# Tuning a minibinder against a Salinibacterium RbsD/FucU protein

The target is an RbsD/FucU domain-containing protein from Salinibacterium, possibly just one domain of it: MISAPIIHPPILSALAAAGHKSTIMIADAHFAAATTAGRRATVAYLNFTEGTPLTSDVLATLMQMVPFERYTSMVTPDGFHSPVSAEVEALLGSDVPHDLLEREEFYDLIRGDDLILCIVTGDTRRFANVLVTVGVNTRSTVS

The starting design is a 65-residue minibinder: PPPLSPAEEIEAEMERTADRLLRIAGPEAAERYLGVLQPPGMSDPDYLERHRQELLRRLRAAAAQ

The two are predicted to dock like this:
Amino acid sequence: MISAPIIHPPILSALAAAGHKSTIMIADAHFAAATTAGRRATVAYLNFTEGTPLTSDVLATLMQMVPFERYTSMVTPDGFHSPVSAEVEALLGSDVPHDLLEREEFYDLIRGDDLILCIVTGDTRRFANVLVTVGVNTRSTVS
Amino acid sequence: PPPLSPAEEIEAEMERTADRLLRIAGPEAAERYLGVLQPPGMSDPDYLERHRQELLRRLRAAAAQ
Repeated sequence: MISAPIIHPPILSALAAAGHKSTIMIADAHFAAATTAGRRATVAYLNFTEGTPLTSDVLATLMQMVPFERYTSMVTPDGFHSPVSAEVEALLGSDVPHDLLEREEFYDLIRGDDLILCIVTGDTRRFANVLVTVGVNTRSTVS
Repeated sequence: PPPLSPAEEIEAEMERTADRLLRIAGPEAAERYLGVLQPPGMSDPDYLERHRQELLRRLRAAAAQ
């Protein structure tokens, strides 16, 4: 077994192939990944049971391995304040740009050629989806 | 025992989520969560704000040990 935050073989393979501007969808349990994710995407099903893993659990683990330069969420109905949005903002911070897209535009990104990975979670909350965009590694030195 | 009220359910969820974020990402993430959270349109937003502030105080106290 490798010593890494992620040990899932298909996910590791997709992350190793990711480049600047590649996108990763972290999908809630309702999302129809098999019929929506673009042809280049690896689809990884982690949805074993309700509530596990949560979208924010997956995001926090990915952040240990991959720099993200922006994230994209779908616009929610008026008056609906997503608790998932609060968790995602808490993890990424206010310095990372956040795009809000209408449903059709959001789905166009998921169908697109930049999507390299779609992870289906057990998160059953409404609008528990987030699309993250791979940035550049900006570390100054390595020993 | 009687079921939790809607406000009590929100409080419990805020505490569980803040504790989870503390474990997986550290105190700054947990504090940001409590600062950005917009509870659903509940009948007593002042009650929920007092509870959010109490959780922040507890989190900061725990982080300072």

The target site is mostly helical. One stretch carries Ser56, Asp57 and Ala60, another runs from Pro83 through Ala86, Glu87, Glu89 and Ala90 to Leu91, and loop residues such as Leu54, His81 and Arg125 lie alongside. The binder meets this surface with its first two helices.

Every structure and outcome here is a computed prediction, with no lab measurement behind it. Each trial applies its swaps to the current lead, which begins as the starting design, and is compared with that lead.

## 1. Does I24S+R32V undermine what the current lead does well?

Yes, it is predicted to undermine it. In the lead, binder Ile24 on helix 1 rests against target Ala60, while Arg32 on helix 2 lies along target Ala90 and Gly93 and hydrogen-bonds to the Ala90 backbone. Serine offers less nonpolar surface and valine's side chain cannot make that bond. The variant has no reliable docking, and either swap could be responsible.

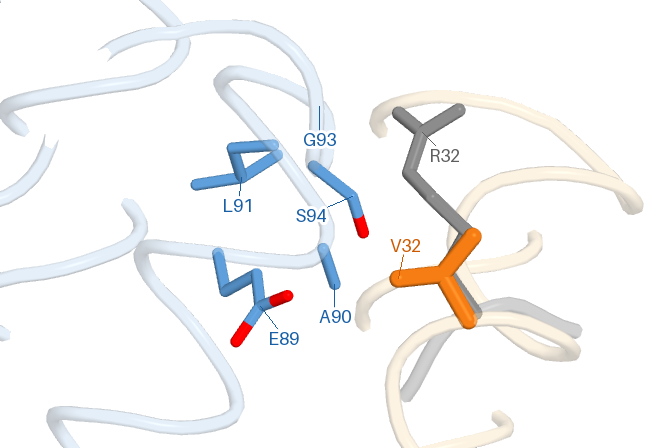
R32V near target Ala90 and Gly93, with the old side chain gray, the new one orange and target residues blue. The close-ups each come from a single predicted structure, whose polar contacts are dashed; the discussion ignores those that don't recur across predictions.

## 2. Does A29V+V36H disrupt association with the target?

No, predicted association is about the same. On binder helix 2, Ala29 only grazes target Ala90, whereas valine nestles against Ala90 and Leu91. Meanwhile, His36 gives up Val36's fit against target Ala86 and Glu89, merely brushing the latter. Gain and loss may cancel, and the lead stays.

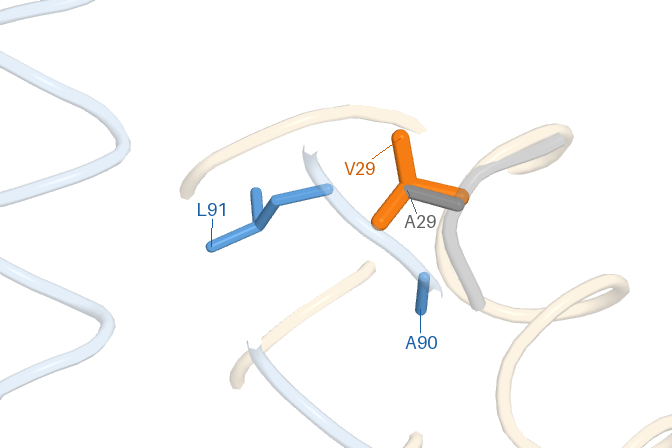
A29V beside target Ala90 and Leu91.

## 3. Might T17S+P40G make this a weaker binder?

Not weaker; stronger, in fact, by prediction. Binder Thr17 on helix 1 leans on target Glu87, and serine keeps that contact while adding a hydrogen bond, perhaps because its hydroxyl turns more freely. Binder Glu13 also gains contact with target Pro83 and a salt bridge to Arg125. Loop position 40 stays off the target, but could matter through flexibility. Both swaps enter the lead.

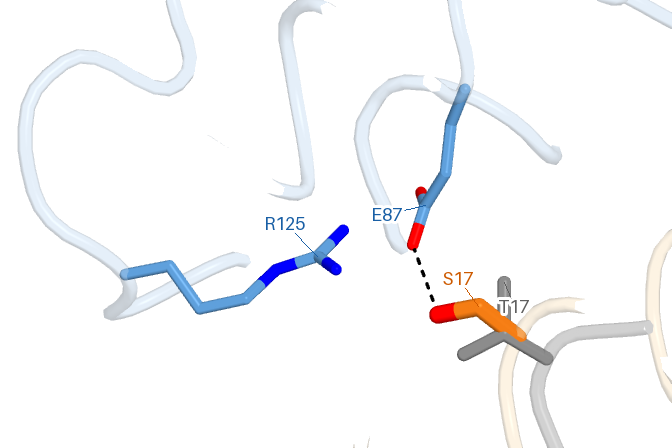
T17S with target Glu87 and Arg125.

## 4. Does I24R+L37K undermine the current lead?

Yes, predicted binding falls. Binder Arg24 trades isoleucine's contact with target Ala60 for Asp57 and a backbone hydrogen bond with Gln64. In the loop after helix 2, Lys37 loses leucine's faint touch on target Ala86. The binder sits differently, suggesting that at least one long, charged side chain fits poorly where a nonpolar one was.

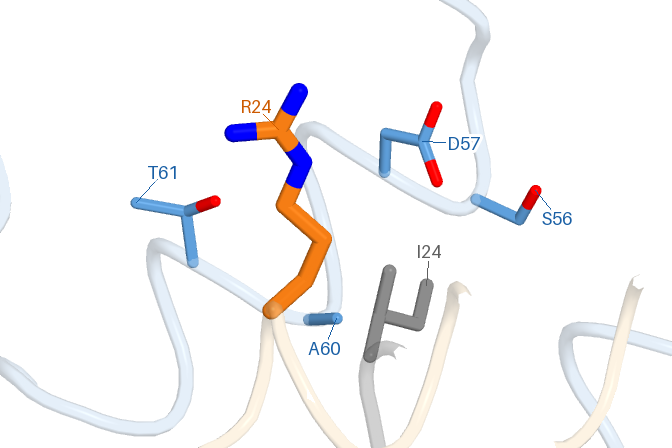
I24R near target Asp57 and Ala60.

## 5. Does I10T+Y33N disrupt association?

Yes, predicted association is badly disrupted. Binder Tyr33 on helix 2 lays its ring against target Ala86 and Glu87. With asparagine there, the binder shifts, and Asn33 instead touches target Met63 and hydrogen-bonds to its backbone. Losing the broad ring is a plausible cause, though helix 1 position 10, which stays off the target, might affect the fold.

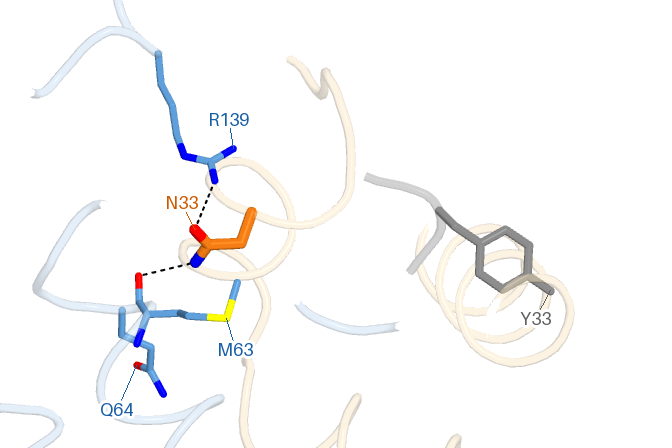
Y33N near target Met63 and Gln64, with the old binder laid onto the new pose.

## 6. Would I10V+V36A weaken binding?

Yes, a weaker binder is predicted. Binder Ala36 still meets target Ala86 but no longer reaches Glu89, so the shorter side chain probably covers too little of that helix. Position 10 again makes no lasting contact, and its share is unknown.

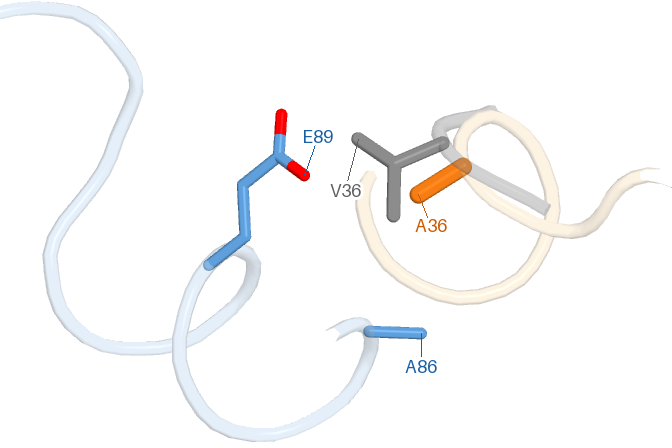
V36A facing target Ala86 and Glu89.

## 7. Does I10Q+R20E undercut the current lead?

Yes, predicted binding drops sharply, with no dependable placement. Binder Arg20 on helix 1 forms salt bridges with target Asp57 and Glu87, hydrogen-bonds to Ser56 and lies against Leu54, despite the like charge of Arg125 nearby. Glutamate would put a negative charge between those acids. Repulsion is the likely problem, although the swap at noncontacting Ile10 is not separated out.

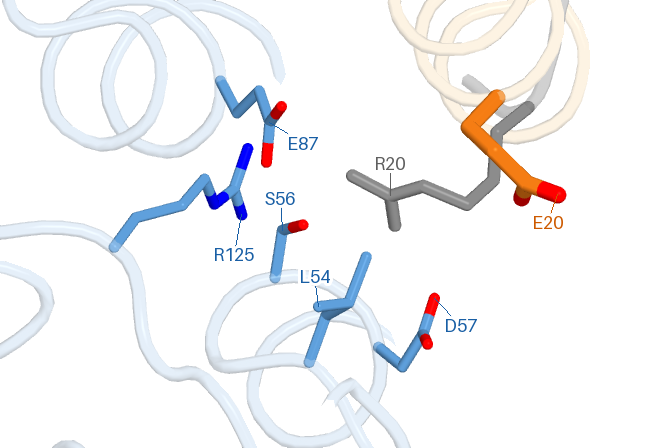
R20E among target Ser56, Asp57, Glu87 and Arg125, with the variant laid onto the earlier design's pose.

## 8. Does E13R+I24V+A29V disrupt association?

Yes, severely: the prediction finds no settled arrangement. Binder Glu13 on helix 1 touches target Pro83 and pairs with Arg125, which an arginine would be expected to repel. Val24 also offers target Ala60 less bulk. A29V, beside target Ala90, was tolerated in trial 2, so the other swaps are likelier causes.

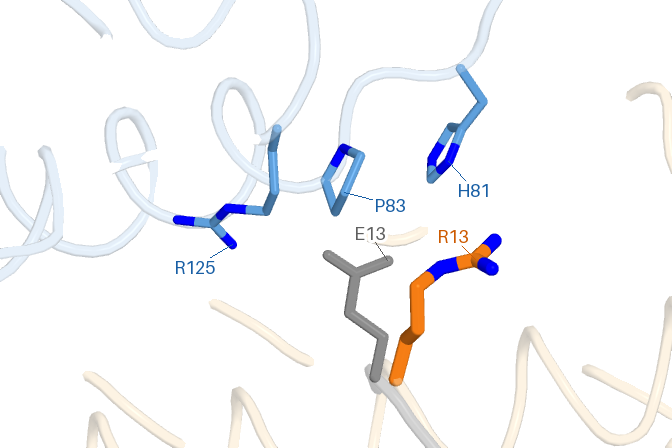
E13R near target Pro83 and Arg125.

## 9. Could E13Q+A29E make the binder weaker?

Yes, much weaker in the prediction, and its position becomes uncertain. Binder Gln13 keeps glutamate's shape but lacks the charge that pairs with target Arg125. Binder Glu29 brings a charge toward nonpolar Ala90 and Leu91 on the target. Either could be costly.

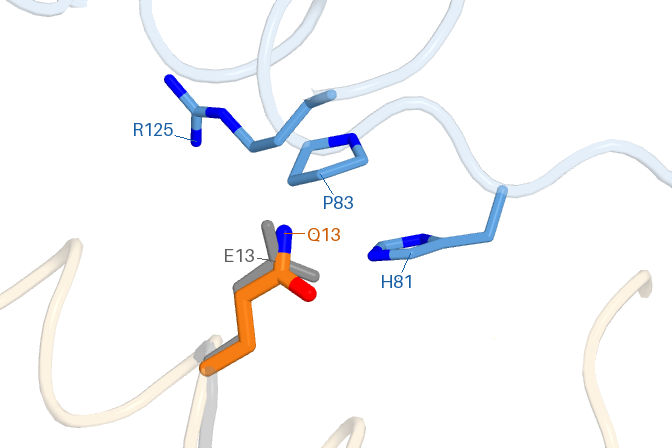
E13Q near target Pro83 and Arg125, with the variant laid onto the earlier design's pose.

## 10. Does A29K+R32Q undermine the current lead?

Yes, by a large predicted margin, leaving no trustworthy complex. Binder Lys29 puts a long, charged chain where alanine just fringed target Ala90. Gln32 can donate hydrogen bonds, but may be too short to reproduce arginine's bond to the Ala90 backbone.

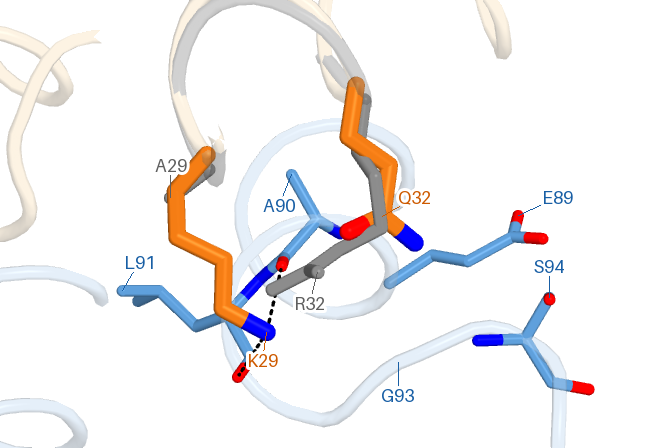
R32Q and A29K around target Ala90, Leu91 and Gly93.

## 11. Does S5T+V36I+L37Y disrupt association?

No, predicted association is promoted. Binder Ile36 keeps valine's contacts with target Ala86 and Glu89 and adds Ala90. Where Leu37 scarcely reached Ala86, Tyr37 spreads across target His81, Ser82, Pro83 and Ala86. Position 5, in the opening loop, stays off the target.

The broader coverage seems to outweigh the loss of binder Glu13's salt bridge to Arg125 and Arg32's contact with Gly93. No swap can be credited alone, and all three join the lead.

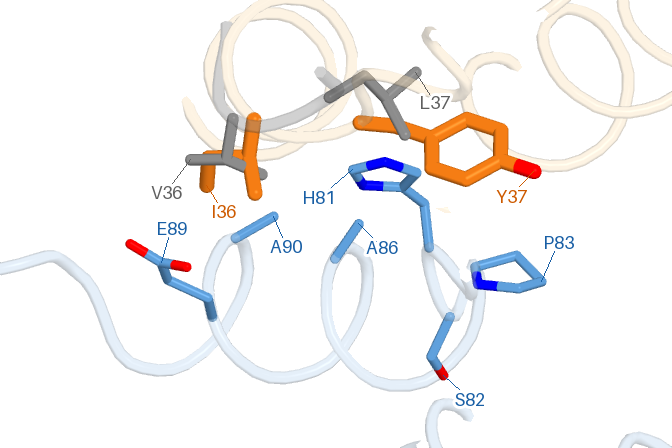
V36I and L37Y along target His81, Ser82, Pro83, Ala86, Glu89 and Ala90.

## 12. Might A29S+R32K leave the binder weaker?

Yes, it is modelled as weaker. Lysine preserves binder Arg32's charge but loses both the contact with target Ala90 and the backbone hydrogen bond. The binder repositions, with Ser29 skimming target Gln64 instead of Ala90. Positive charge alone appears insufficient at 32, though the serine may contribute.

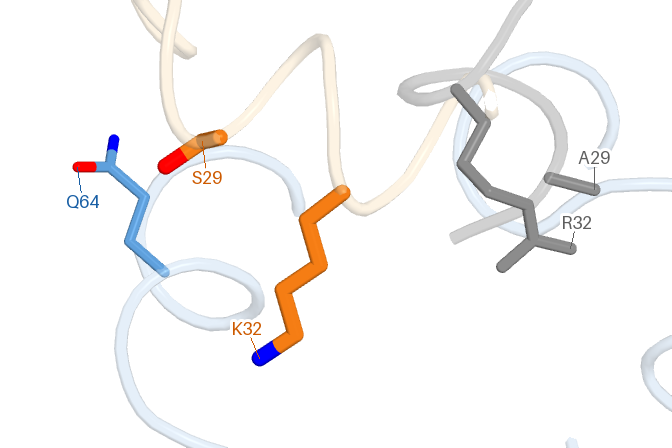
R32K and A29S with target Gln64, the old binder laid onto the new pose.

## 13. Does E13L+R32L undermine the current lead?

Yes, heavily, and no convincing docking is predicted. In this lead, binder Glu13 touches target Pro83 and Arg32 bonds to the Ala90 backbone. Leucines could supply nonpolar contact, but their side chains offer neither hydrogen bonds nor charge, which may explain the loss.

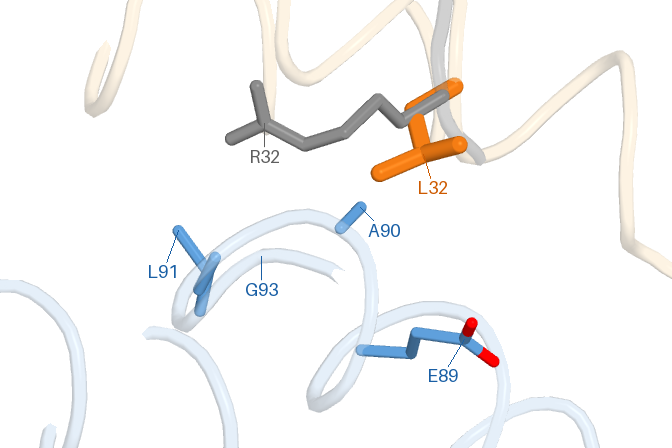
R32L near target Ala90 and Gly93.

## 14. Does R32V+Y33V disrupt association?

Yes, predicted association suffers greatly, with no clear binding mode. Binder Arg32 and Tyr33 together cover target Ala86, Glu87 and Ala90. Valines have far less reach, and adjacent beta-branched residues may also destabilize helix 2.

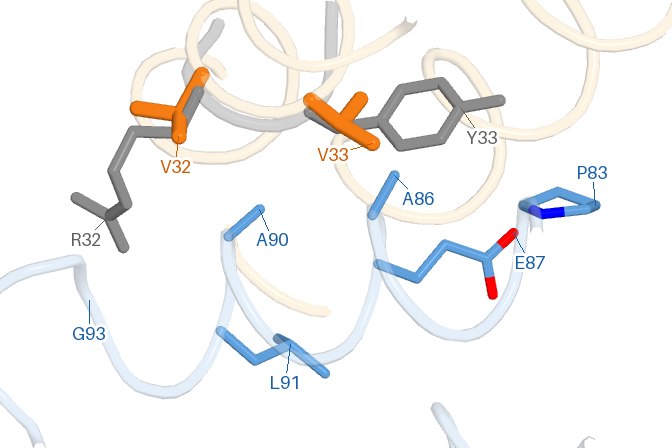
Y33V and R32V facing target Ala86, Glu87 and Ala90.

## 15. Would Y33R+P39S make a weaker binder?

Yes, a far weaker one is predicted. Arginine might seem a match for target Glu87, but the binder moves and Arg33 meets target Met63 instead. In the binder's loop, Ser39 loses proline's slight contact with target His81. As in trial 5, a flexible polar side chain seems a poor substitute for the ring.

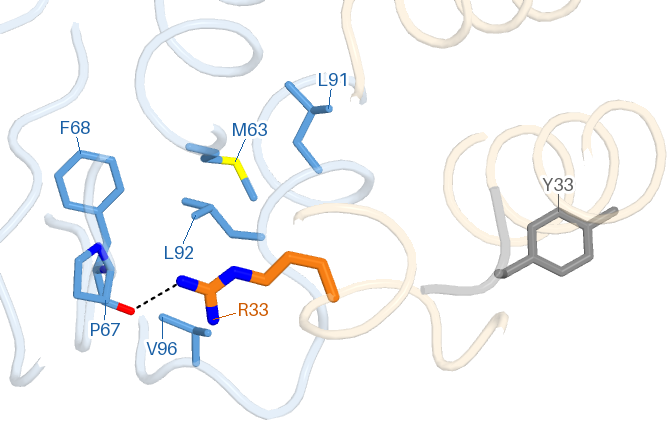
Y33R near target Met63 and Leu91, with the old binder laid onto the new pose.

## 16. Does L21Q+Y33E+Y37R undermine the current lead?

Yes, predicted binding falls steeply and the placement is unresolved. Binder Leu21 on helix 1 sits against target Glu87 and Leu91, Tyr33 against Ala86 and Glu87, and Tyr37 against the Pro83 patch. All become polar or charged, and Glu33 would face another acid. The cost cannot be divided among them.

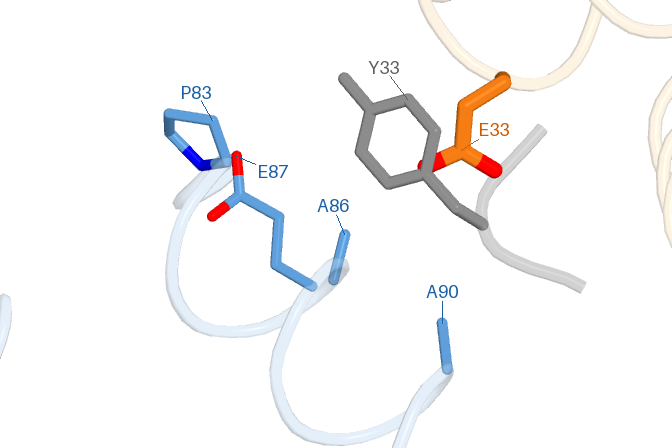
Y33E near target Ala86 and Glu87, with the variant laid onto the earlier design's pose.

## 17. Does A7Q+M42V disrupt association?

No, association is predicted to improve. Neither binder position, 7 on helix 1 or 42 in a loop, holds a contact with the target before or after. Binder Glu13 regains its salt bridge to target Arg125, but the contacts do not explain how these swaps help. Both go into the lead.

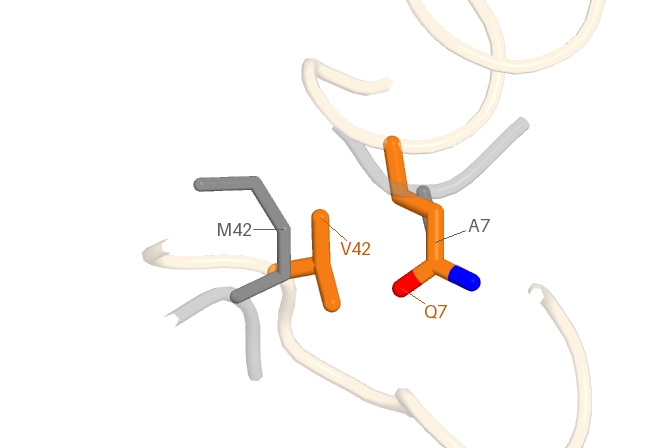
A7Q and M42V, with no target residue close enough to be drawn.

## 18. Could R20E+Y33L weaken binding?

Yes, predicted binding is much weaker, with no credible docking. Reversing binder Arg20's charge again sets an acid against target Asp57 and Glu87, while Leu33 offers Ala86 and Glu87 less surface than tyrosine. R20E fares as badly as in trial 7, so leucine's own effect remains unclear.

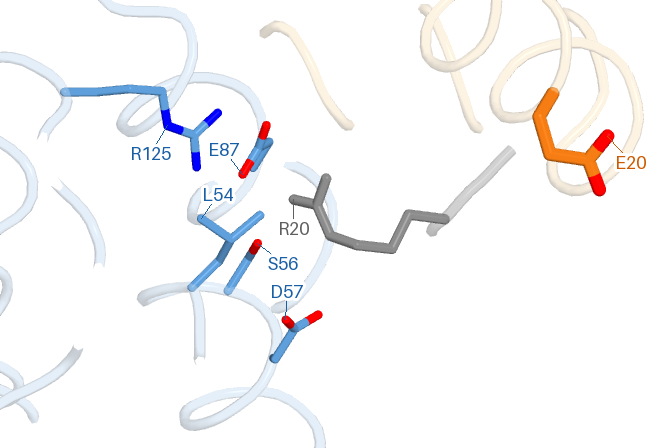
R20E among target Asp57, Glu87 and Arg125, with the variant laid onto the earlier design's pose.

## 19. Does I24R+Q38R undermine the current lead?

Yes, predicted binding declines. Binder Arg24 gains a salt bridge with target Asp57 but abandons Ala60, and binder Arg20 loses its hydrogen bond to Ser56. Loop residue 38 keeps its backbone hydrogen bond with target His81. The new arginine at 24 may be competing with Arg20, so an added salt bridge need not help.

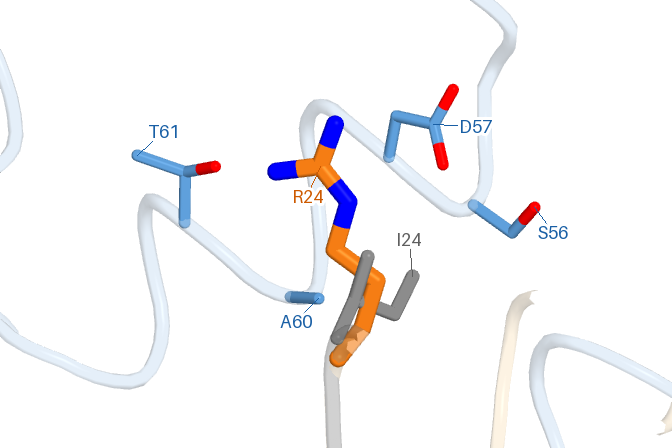
I24R near target Ser56, Asp57 and Ala60.

## What the target wants

The best design comes from trial 17 and carries S5T+A7Q+T17S+V36I+L37Y+P40G+M42V: PPPLTPQEEIEAEMERSADRLLRIAGPEAAERYLGIYQPGGVSDPDYLERHRQELLRRLRAAAAQ

It is predicted to bind far better than the start, with a confidently modelled interface.

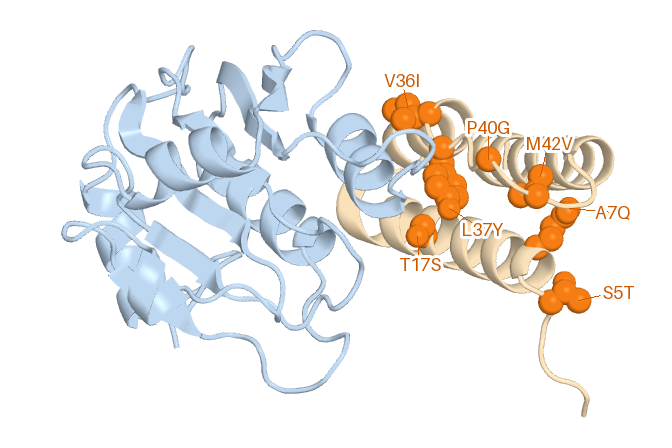
The final complex, with the target pale blue, the binder pale orange and side chains that differ from the start as orange spheres.

On binder helix 1, the predictions favor arginine at 20 between target Asp57 and Glu87, glutamate at 13 beside Pro83 and Arg125, and a small hydroxyl at 17 for Glu87. Nonpolar Leu21 and Ile24 cover target Leu91 and Ala60, respectively.

On helix 2 and the following loop, they favor arginine at 32 for the target's Ala90 backbone, tyrosine at 33 over Ala86 and Glu87, isoleucine at 36 along Ala86, Glu89 and Ala90, and tyrosine at 37 against Ser82, Pro83 and Ala86. Position 38 holds target His81 through a backbone hydrogen bond, and 29 seems best kept small and nonpolar.

The predictions disfavor an acid at 20, arginine at 24, charge at 29, alanine at 36, and every replacement tried for Glu13, Arg32 or Tyr33. Because swaps always came in groups, these preferences are inferences, best supported where a position behaves alike with different partners.